# Side-chain requirements of an antibody interface on a START-like domain

The binding site on this START-like domain-containing protein posed a mixed chemical problem. Its loops and strands presented carboxylates alongside tryptophans, while a helical stretch offered aliphatic and polar side chains. A binder had to cover the nonpolar surface without stripping water from charged groups and leaving them unpaired.

Target sequence: MSDKKKFNLEYEIKSSPRILYSFISEANGLNQWFADKVVYRDQTFTFTWDDEEQKAKLLAAKENKFVRFRWLDDEPQYYFEMEIVQDELTNDVALNITDFATEDTIAERKLIWDNQIDYLFGVIGA

Starting antibody Fv: VH: QVQLVQSGAEVKKPGASVKVSCKASGYTITNSRMNWVRQAPRQGLEWMGMIKPEDGKTRYAQKFKDRVTMTRDTSTSTVYMELSSLRSEDTAVYYCARALFIGLVFKTDYWGQGTLVTVSS VL: DIVMTQTPLSLSVTPGQPASISCRSSESRANSRGILLFYWYLHKPGQPPQLLIYLGFLRFSGVPDRFSGSGSGTDFTLKISRVEAEDVGVYYCMQSVKRPYTFGGGTKVEIK

Predicted structure:
């Protein structure tokens, strides 16, 4: 039984909130960067990496603001969230990640997020 | 506290079958996968396949596909590996080993104690 | 199948001295997302194999920090900064990028 702690990451994204939201909230958008294959059905995303499926439930979403997911194979109190934040003065857009990991695996999770966000940069053209 | 306890050693004749059990404790087996790996005398480790206990789906190494069957009983937290049409080269220690896959993190962390299967005429 | 070639086949090490084990893969061990699905295991006499390093360089829970993994592409190294008596056994590299998952041939580590 693990005791996971909440942590946050922030990535600057050169995109409008509307475009970014489509890449983090829709199966077709997530399919371009997050996983090899993405299917959405009945509030559940099925992600495939290396021919292995993993499912996450969509817990909450707000258009152009955020999406929150829970891995079905994780304990129910844990989630991951992608939030879009725009600076009102500069119009800079950031993607804020909230995730959970044990203290000794937070670095592991950051490496995974860094890796995945690099693919997002590639498809958005940032 | 994760523990995988396997059934005892077996001696078999060529052409027979063997079924090895692996009982899990200290975690919920439907939240993971189970590998089967063997080691023949003076040889390295050889992956045979994997089962997902939640739905019973399997992935077998092509070498064993026609002879191996992996099953599970979630009510007893036990997985099974059955190898048929045994040959002398199937003499090996057979291990079950738990695999976790959450997001992109995949690791095989805890192993059973091993089950020696000896195939001799 | 992915071939994993370990060197050396055996090491005889004076206690307290470093040890280094190499593993070469016939193909890159990064999956479709660039994640290294590469591992090191220690198989001590009379015990099941135990995980030491996963995802190329992360130490598994309870593994001492004298163990470190490094490498990229097709070439990987496990280092033990100071070998202790409890480190004897056979070390295996392993990949899980492509099925069947494959192991290196093993490196036996002994104390002089």
């Amino acid at each position: 039984m693990s005791d996971k702690k909440k942590f946050n990451l922030e990535y600057e994204i050169k995109s409008s909130p509307r475009i970014l939201y489509s890449f983090i909230s829709e199966a077709n958008g997530l399919n371009q960067w997050f996983a090899d294959k993405v299917v959405y059905r009945d509030q559940t995303f099925t992600f495939t990496w290396d021919d292995e499926e993993q499912k996450a439930k969509l817990l909450a979403a707000k258009e152009n603001k955020f999406v929150r997911f829970r891995w079905l194979d994780d304990e129910p109190q844990y989630y991951f969230e992608m939030e879009i934040v725009q600076d009102e003065l500069t119009n800079d857009v950031a993607l804020n990640i909230t995730d959970f990991a044990t203290e000794d695996t937070i670095a592991e999770r950051k490496l995974i997020w860094d890796n995945q966000i690099d693919y997002l940069f590639g498809v958005i053209g940032a | 506290q994760v523990q995988l306890v396997q059934s005892g050693a077996e001696v078999k004749k060529p052409g027979a079958s063997v079924k090895v059990s692996c009982k899990a404790s200290g975690y919920t087996i439907t939240n993971s996968r189970m590998n089967w790996v063997r080691q023949a005398p003076r040889q390295g480790l050889e992956w045979m396949g994997m089962i997902k206990p939640e739905d019973g789906k399997t992935r077998y190494a092509q070498k064993f596909k026609d002879r191996v069957t992996m099953t599970r009983d979630t009510s007893t937290s036990t997985v099974y590996m059955e190898l048929s049409s045994l040959r002398s080269e199937d003499t090996a220690v057979y291990y079950c080993a738990r695999a976790l896959f959450i997001g992109l993190v995949f690791k095989t962390d805890y192993w059973g104690q091993g089950t020696l299967v000896t195939v001799s005429s | 199948d992915i071939v994993m070639t370990q060197t050396p086949l055996s090491l005889s090490v004076t206690p307290g001295q470093p040890a280094s084990i190499s593993c070469r893969s016939s193909e890159s061990r990064a999956n479709s997302r660039g994640i290294l699905l590469f591992y090191w295991y220690l198989h001590k006499p009379g015990q099941p194999p135990q995980l030491l390093i996963y995802l190329g360089f992360l130490r598994f829970s309870g593994v001492p920090d004298r163990f470190s993994g490094s490498g990229s592409g097709t070439d990987f190294t496990l280092k033990i900064s100071r070998v202790e008596a409890e480190d004897v056994g056979v070390y295996y590299c392993m990949q899980s990028v492509k099925r069947p998952y494959t192991f290196g041939g093993g490196t036996k580590v002994e104390i002089k």

Nothing was measured in the laboratory; all structures and outcomes were computed. Each candidate was made from the current lead, the best design up to that point, and compared with it. Antibody residues carry the prefix H: (heavy) or L: (light), target residues carry none, and numbering is sequential along each chain.

## The CDR-H1 and CDR-L1 loops

Versus the starting design, H:Asn31 to Lys was predicted to bind better. The asparagine in CDR-H1 had only grazed Asp73, whereas the lysine lay against it and hydrogen-bonded to the backbone of Asp74. A long cationic side chain plausibly suited this acidic loop. Although L:Ser32 lost a hydrogen bond to Asp50, the candidate became the current lead.

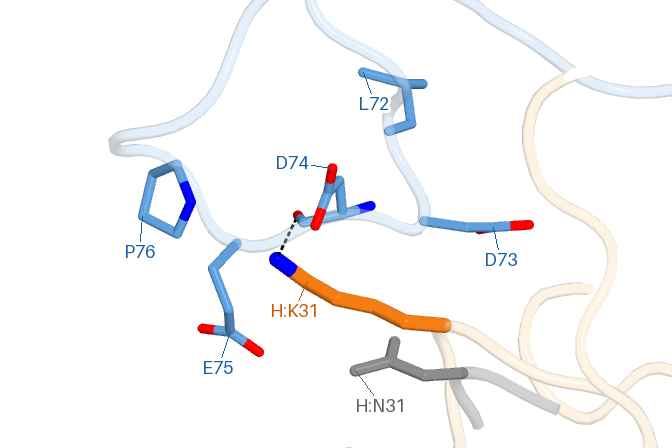
H:Asn31 to Lys beside Asp73, Asp74 and Glu75, with the old side chain in gray, the new one in orange and target residues in blue. These views use one predicted model apiece and draw its polar contacts as dashes; the text counts only contacts that most of the models share.

In the candidate combining L:Ile35 to Ser with L:Leu37 to Asn, modelled binding was weaker than in the current lead. L:Ile35 had rested on Ile112 and Asn115 of the helix, but serine scarcely reached Asn115, and L:Asn37 lost the leucine's marginal contact with Asp50. The pose shifted, and H:Lys31 lost its hold on the acidic loop. Loss of nonpolar cover on the helix was a likely cause, though the edits were not separated. Neither was kept.

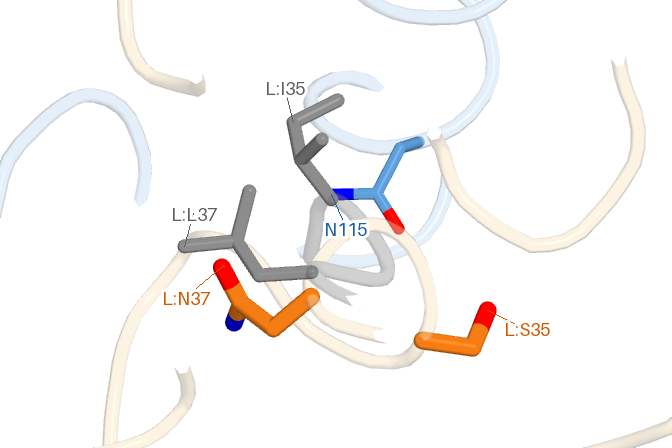
L:Ile35 to Ser and L:Leu37 to Asn with Asn115, the old binder superimposed on the new pose.

## CDR-H3 and the target's strands

After H:Arg33 to Tyr and H:Phe101 to Lys, predicted affinity was far lower. The arginine had formed a salt bridge with Glu52 and a hydrogen bond to the Glu53 backbone, while the phenyl ring had lain against Trp49 and Glu52. The candidate could not be placed reliably on the target, so no new contacts could be read and the loss could not be assigned to either edit. Both were dropped.

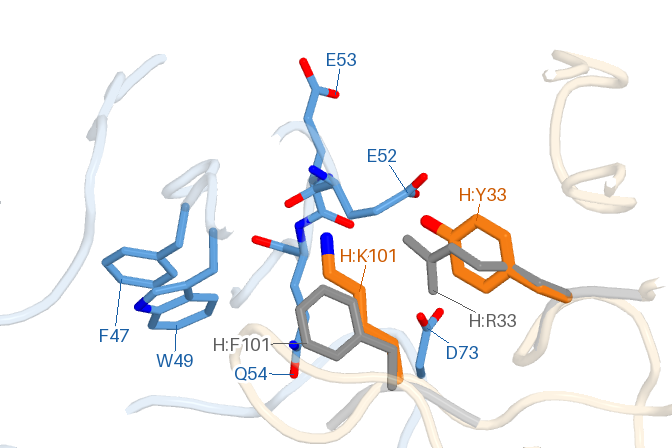
H:Arg33 to Tyr and H:Phe101 to Lys, overlaid on the earlier design's pose near Trp49, Glu52, Glu53 and Gln54.

Introducing H:Thr30 to Val with H:Ile102 to Val brought a decline in computed binding. H:Val30 lost the threonine's faint contact with Asp73. H:Ile102 had touched Trp71, Asp73 and Asp74, whereas the shorter valine made only a backbone hydrogen bond to Arg109. H:Phe101 also left Trp49, and hydrogen bonds to the Asp51 and Glu53 backbones disappeared. Reduced reach at H:102 may have loosened the loop, and the current lead stood.

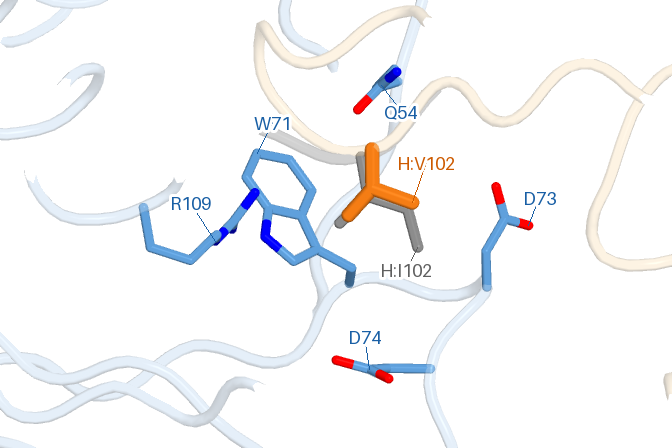
H:Ile102 to Val among Trp71, Asp73, Asp74 and Arg109.

H:Phe101 to Asn, made alone, was expected to weaken binding. Asparagine hydrogen-bonded to Gln54 but did not replace the ring's contacts with Trp49 and Glu52. The pose moved, and H:Lys31 disengaged from Asp73 and Asp74. The ring therefore appeared to help seat the heavy chain, and phenylalanine was retained.

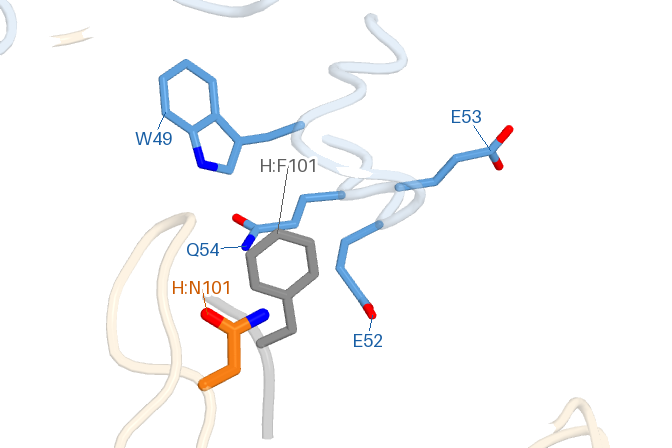
H:Phe101 to Asn beside Trp49, Glu52 and Gln54.

When H:Gly103 to Met was applied, predicted binding stayed about the same. The backbone hydrogen bond to Gln54 survived, and the new side chain reached a hydrophobic cluster of Phe34, Trp49, Trp71, Ile112 and Trp113, while H:Ile102 lost contact with Asp73. Such burial is usually favorable, so the contacts did not readily explain the neutral result. The current lead kept its glycine.

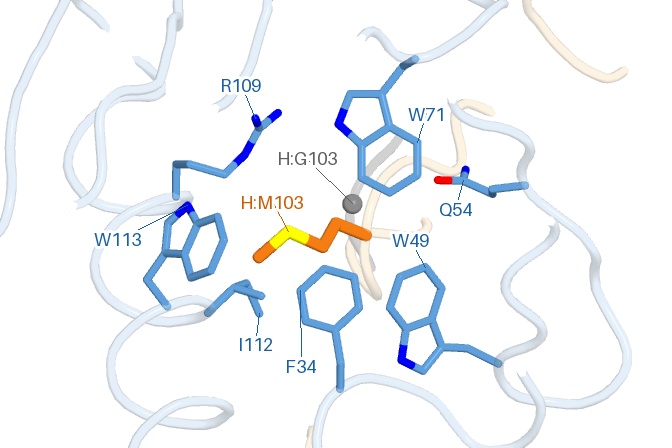
H:Gly103 to Met among Phe34, Trp49, Trp71, Ile112 and Trp113.

## CDR-H3 and the Asp36 side of the site

Versus the current lead, H:Leu104 to Gly together with L:Ser32 to Lys was predicted to bind better. Glycine gave up the leucine's contacts with Ile112 and Gln116 and only brushed Trp49, while lysine turned a hydrogen bond with Asp36 into a salt bridge. L:Arg33 now met Gln116, L:Leu55 met Leu111 and H:Phe106 met Glu52, although H:Ile102 withdrew from Trp71 and Asp73. The gain could have come from the charge pair, from relieved crowding, or from both. Both edits were carried forward.

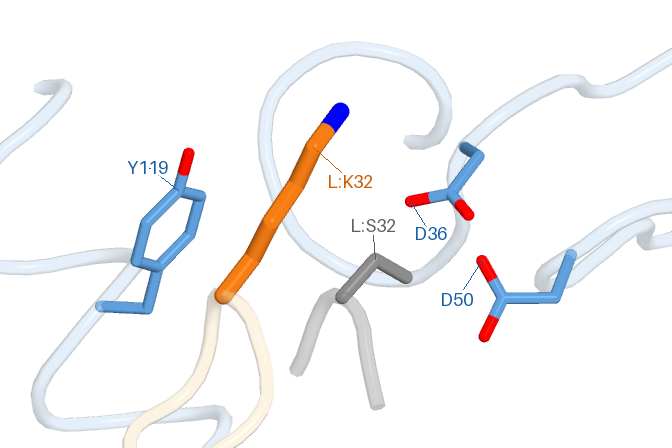
L:Ser32 to Lys with Asp36, Asp50 and Tyr119.

In the H:Ile102 to Lys candidate, modelled binding was about as strong as in the current lead. Isoleucine had leaned on Arg109; lysine added contacts with Gln54 and Trp71 and a salt bridge to Asp74, but also approached the target's Lys4. Repulsion and the cost of desolvating a charge may have cancelled the gains. The edit was not adopted.

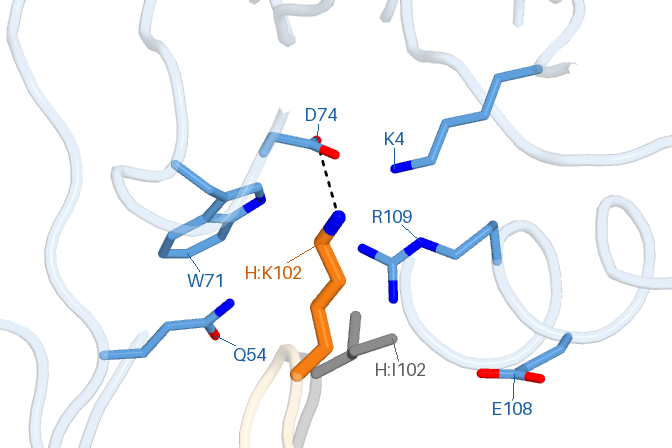
H:Ile102 to Lys among Lys4, Gln54, Trp71, Asp74 and Arg109.

After H:Phe101 to Tyr, computed affinity was lower. Tyrosine preserved the contacts with Trp49, Glu52 and Gln54 and added hydrogen bonds to the backbones of Trp49 and Glu52, so the contacts alone did not account for the decline. Burying the hydroxyl possibly cost more than those bonds returned. Phenylalanine again remained.

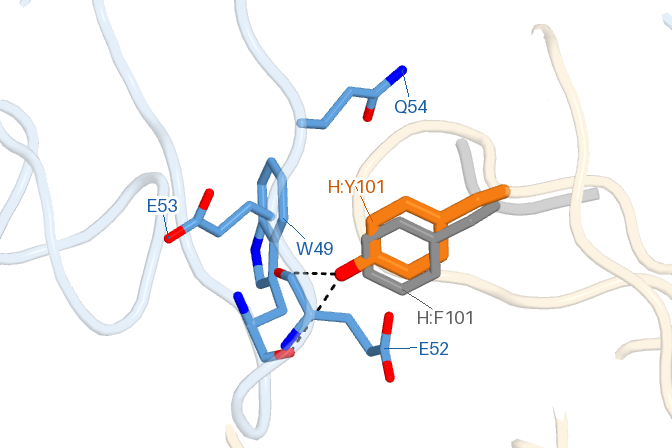
H:Phe101 to Tyr beside Trp49, Glu52 and Gln54.

Introducing L:Lys32 to Ser with L:Gly34 to Glu produced a decline in predicted binding. The salt bridge to Asp36 vanished, leaving serine only a slight contact with Tyr119, and L:Arg33 came away from Gln116. Glutamate found no stable partner where glycine had skimmed Asn115. The result was consistent with a useful charge pair at L:32, although the added acid could also have contributed. Neither edit was kept.

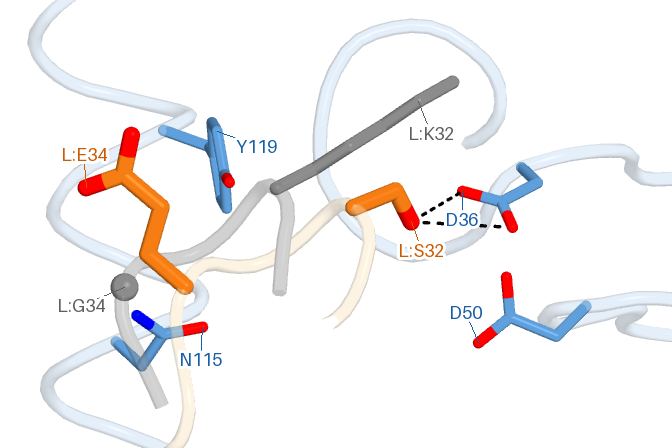
L:Lys32 to Ser and L:Gly34 to Glu with Asp36, Asp50, Asn115 and Tyr119.

## The aromatic cluster and its rim

H:Gly103 to Met, tried again on the current lead, was expected to strengthen binding. Methionine kept the glycine's backbone bond to Gln54 and nestled among Phe34, Trp71, Ile112 and Trp113, while L:Arg33 gained a hydrogen bond to Gln116. The same edit had been neutral beside H:Leu104, which suggested that neighboring bulky residues competed for space near Trp49 and Ile112, although the backgrounds also differed at L:32. This candidate became the current lead.

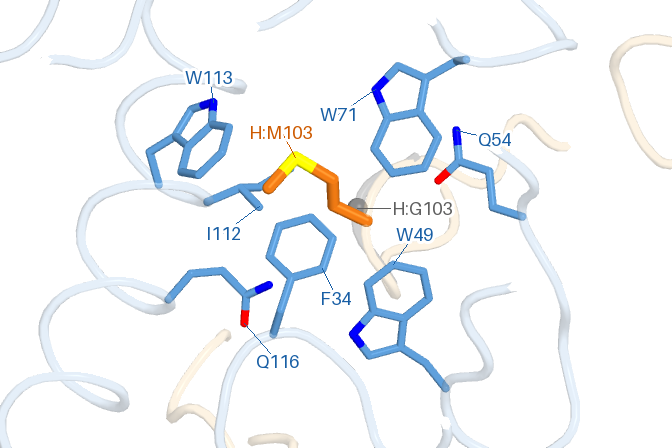
H:Gly103 to Met with Phe34, Trp49, Trp71, Ile112, Trp113 and Gln116.

When H:Arg33 to Tyr and H:Ile102 to His were applied, modelled binding strengthened. Tyrosine replaced the arginine's salt bridge to Glu52 with a hydrogen bond and close packing, and H:Met50 also met that glutamate. Histidine kept the contact with Arg109, reached Trp71 and hydrogen-bonded to Gln54 and Arg109, as might suit a polar, largely neutral ring. Neither edit could be credited alone, and both were carried forward. Tolerance of H:Tyr33 here pointed to H:Lys101 as the likelier cause of the earlier large loss.

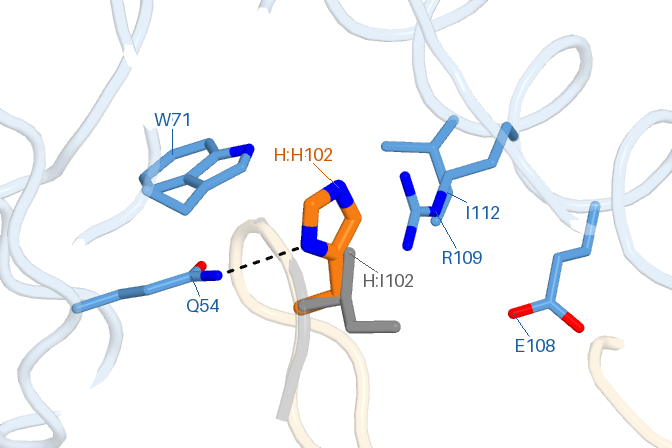
H:Ile102 to His among Gln54, Trp71 and Arg109.

Versus the current lead, H:Phe101 to Ser with H:His102 to Lys was predicted to bind worse. Serine abandoned Trp49 and Glu52 and hardly reached Gln54. Lysine formed a salt bridge with Asp73, but lost the histidine's hydrogen bonds and brought positive charge close to Arg109. The missing ring fitted the other results at H:101, though either edit may have contributed. Both were discarded.

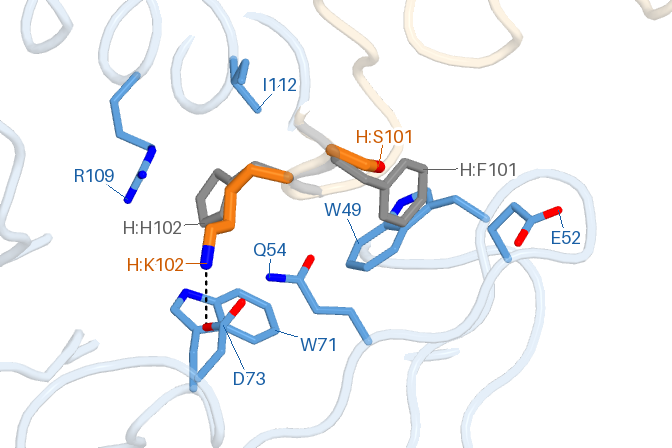
H:Phe101 to Ser and H:His102 to Lys with Trp49, Glu52, Trp71, Asp73 and Arg109.

In the candidate pairing H:Lys52 to His with H:Gly104 to Tyr, computed binding was weaker than in the current lead. Histidine lost the lysine's hydrogen bond to the Glu53 backbone. Tyrosine, where glycine had made little contact, pressed against Trp49 and Ile112 and hydrogen-bonded to Gln116, but H:Met103 lost Trp113, H:Met50 lost Glu52, and L:Arg33 lost its bond to the Ala35 backbone. Renewed crowding at H:104 and the missing CDR-H2 bond were both plausible causes. Neither edit was kept.

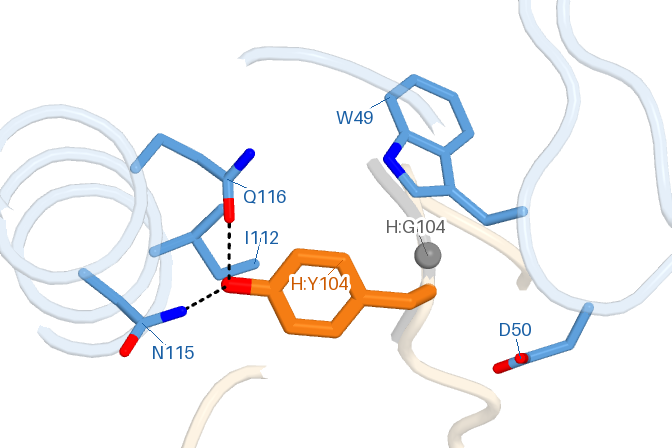
H:Gly104 to Tyr beside Trp49, Ile112 and Gln116.

## The interface as a whole

The best design carried H:Asn31 to Lys, H:Arg33 to Tyr, H:Ile102 to His, H:Gly103 to Met, H:Leu104 to Gly and L:Ser32 to Lys. It was predicted to bind far better than the starting design, and its interface was modelled with confidence.

Its sequence: VH: QVQLVQSGAEVKKPGASVKVSCKASGYTITKSYMNWVRQAPRQGLEWMGMIKPEDGKTRYAQKFKDRVTMTRDTSTSTVYMELSSLRSEDTAVYYCARALFHMGVFKTDYWGQGTLVTVSS VL: DIVMTQTPLSLSVTPGQPASISCRSSESRANKRGILLFYWYLHKPGQPPQLLIYLGFLRFSGVPDRFSGSGSGTDFTLKISRVEAEDVGVYYCMQSVKRPYTFGGGTKVEIK

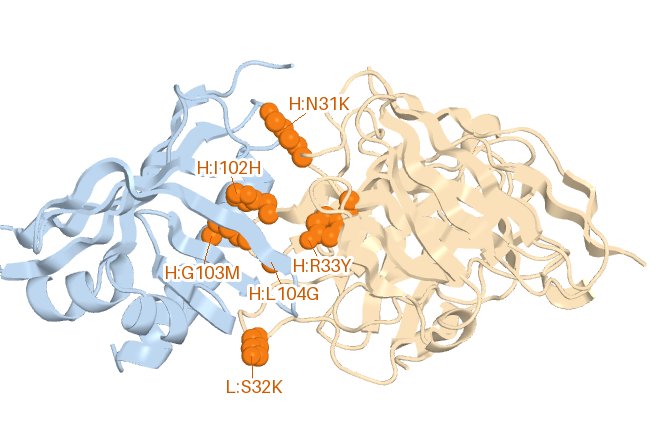
The whole final complex, with the target in pale blue, the binder in pale orange and side chains that differ from the start as orange spheres.

At the center of the site, the predictions favored phenylalanine at H:101 against Trp49 and Glu52, and methionine at H:103 in the aromatic cluster, with glycine beside it at H:104. Around this core they favored lysine at H:31 for the Asp73 loop and, on the evidence of paired edits, lysine at L:32 for Asp36 and hydrogen-bonding rings at H:33 and H:102. L:Ile35 supplied nonpolar cover for the helix. H:Arg59, H:Lys107, L:Arg33 and L:Arg99 paired with target carboxylates in the final model, but were never varied.

The predictions disfavored polar replacements at H:101, even tyrosine. Less certainly, they disfavored bulk at H:104, a shorter side chain at H:102 or L:35, and an acid at L:34. Positive charge was favored where it faced the acidic rim, but brought no predicted gain at H:102, where the target's own Lys4 and Arg109 lay close by.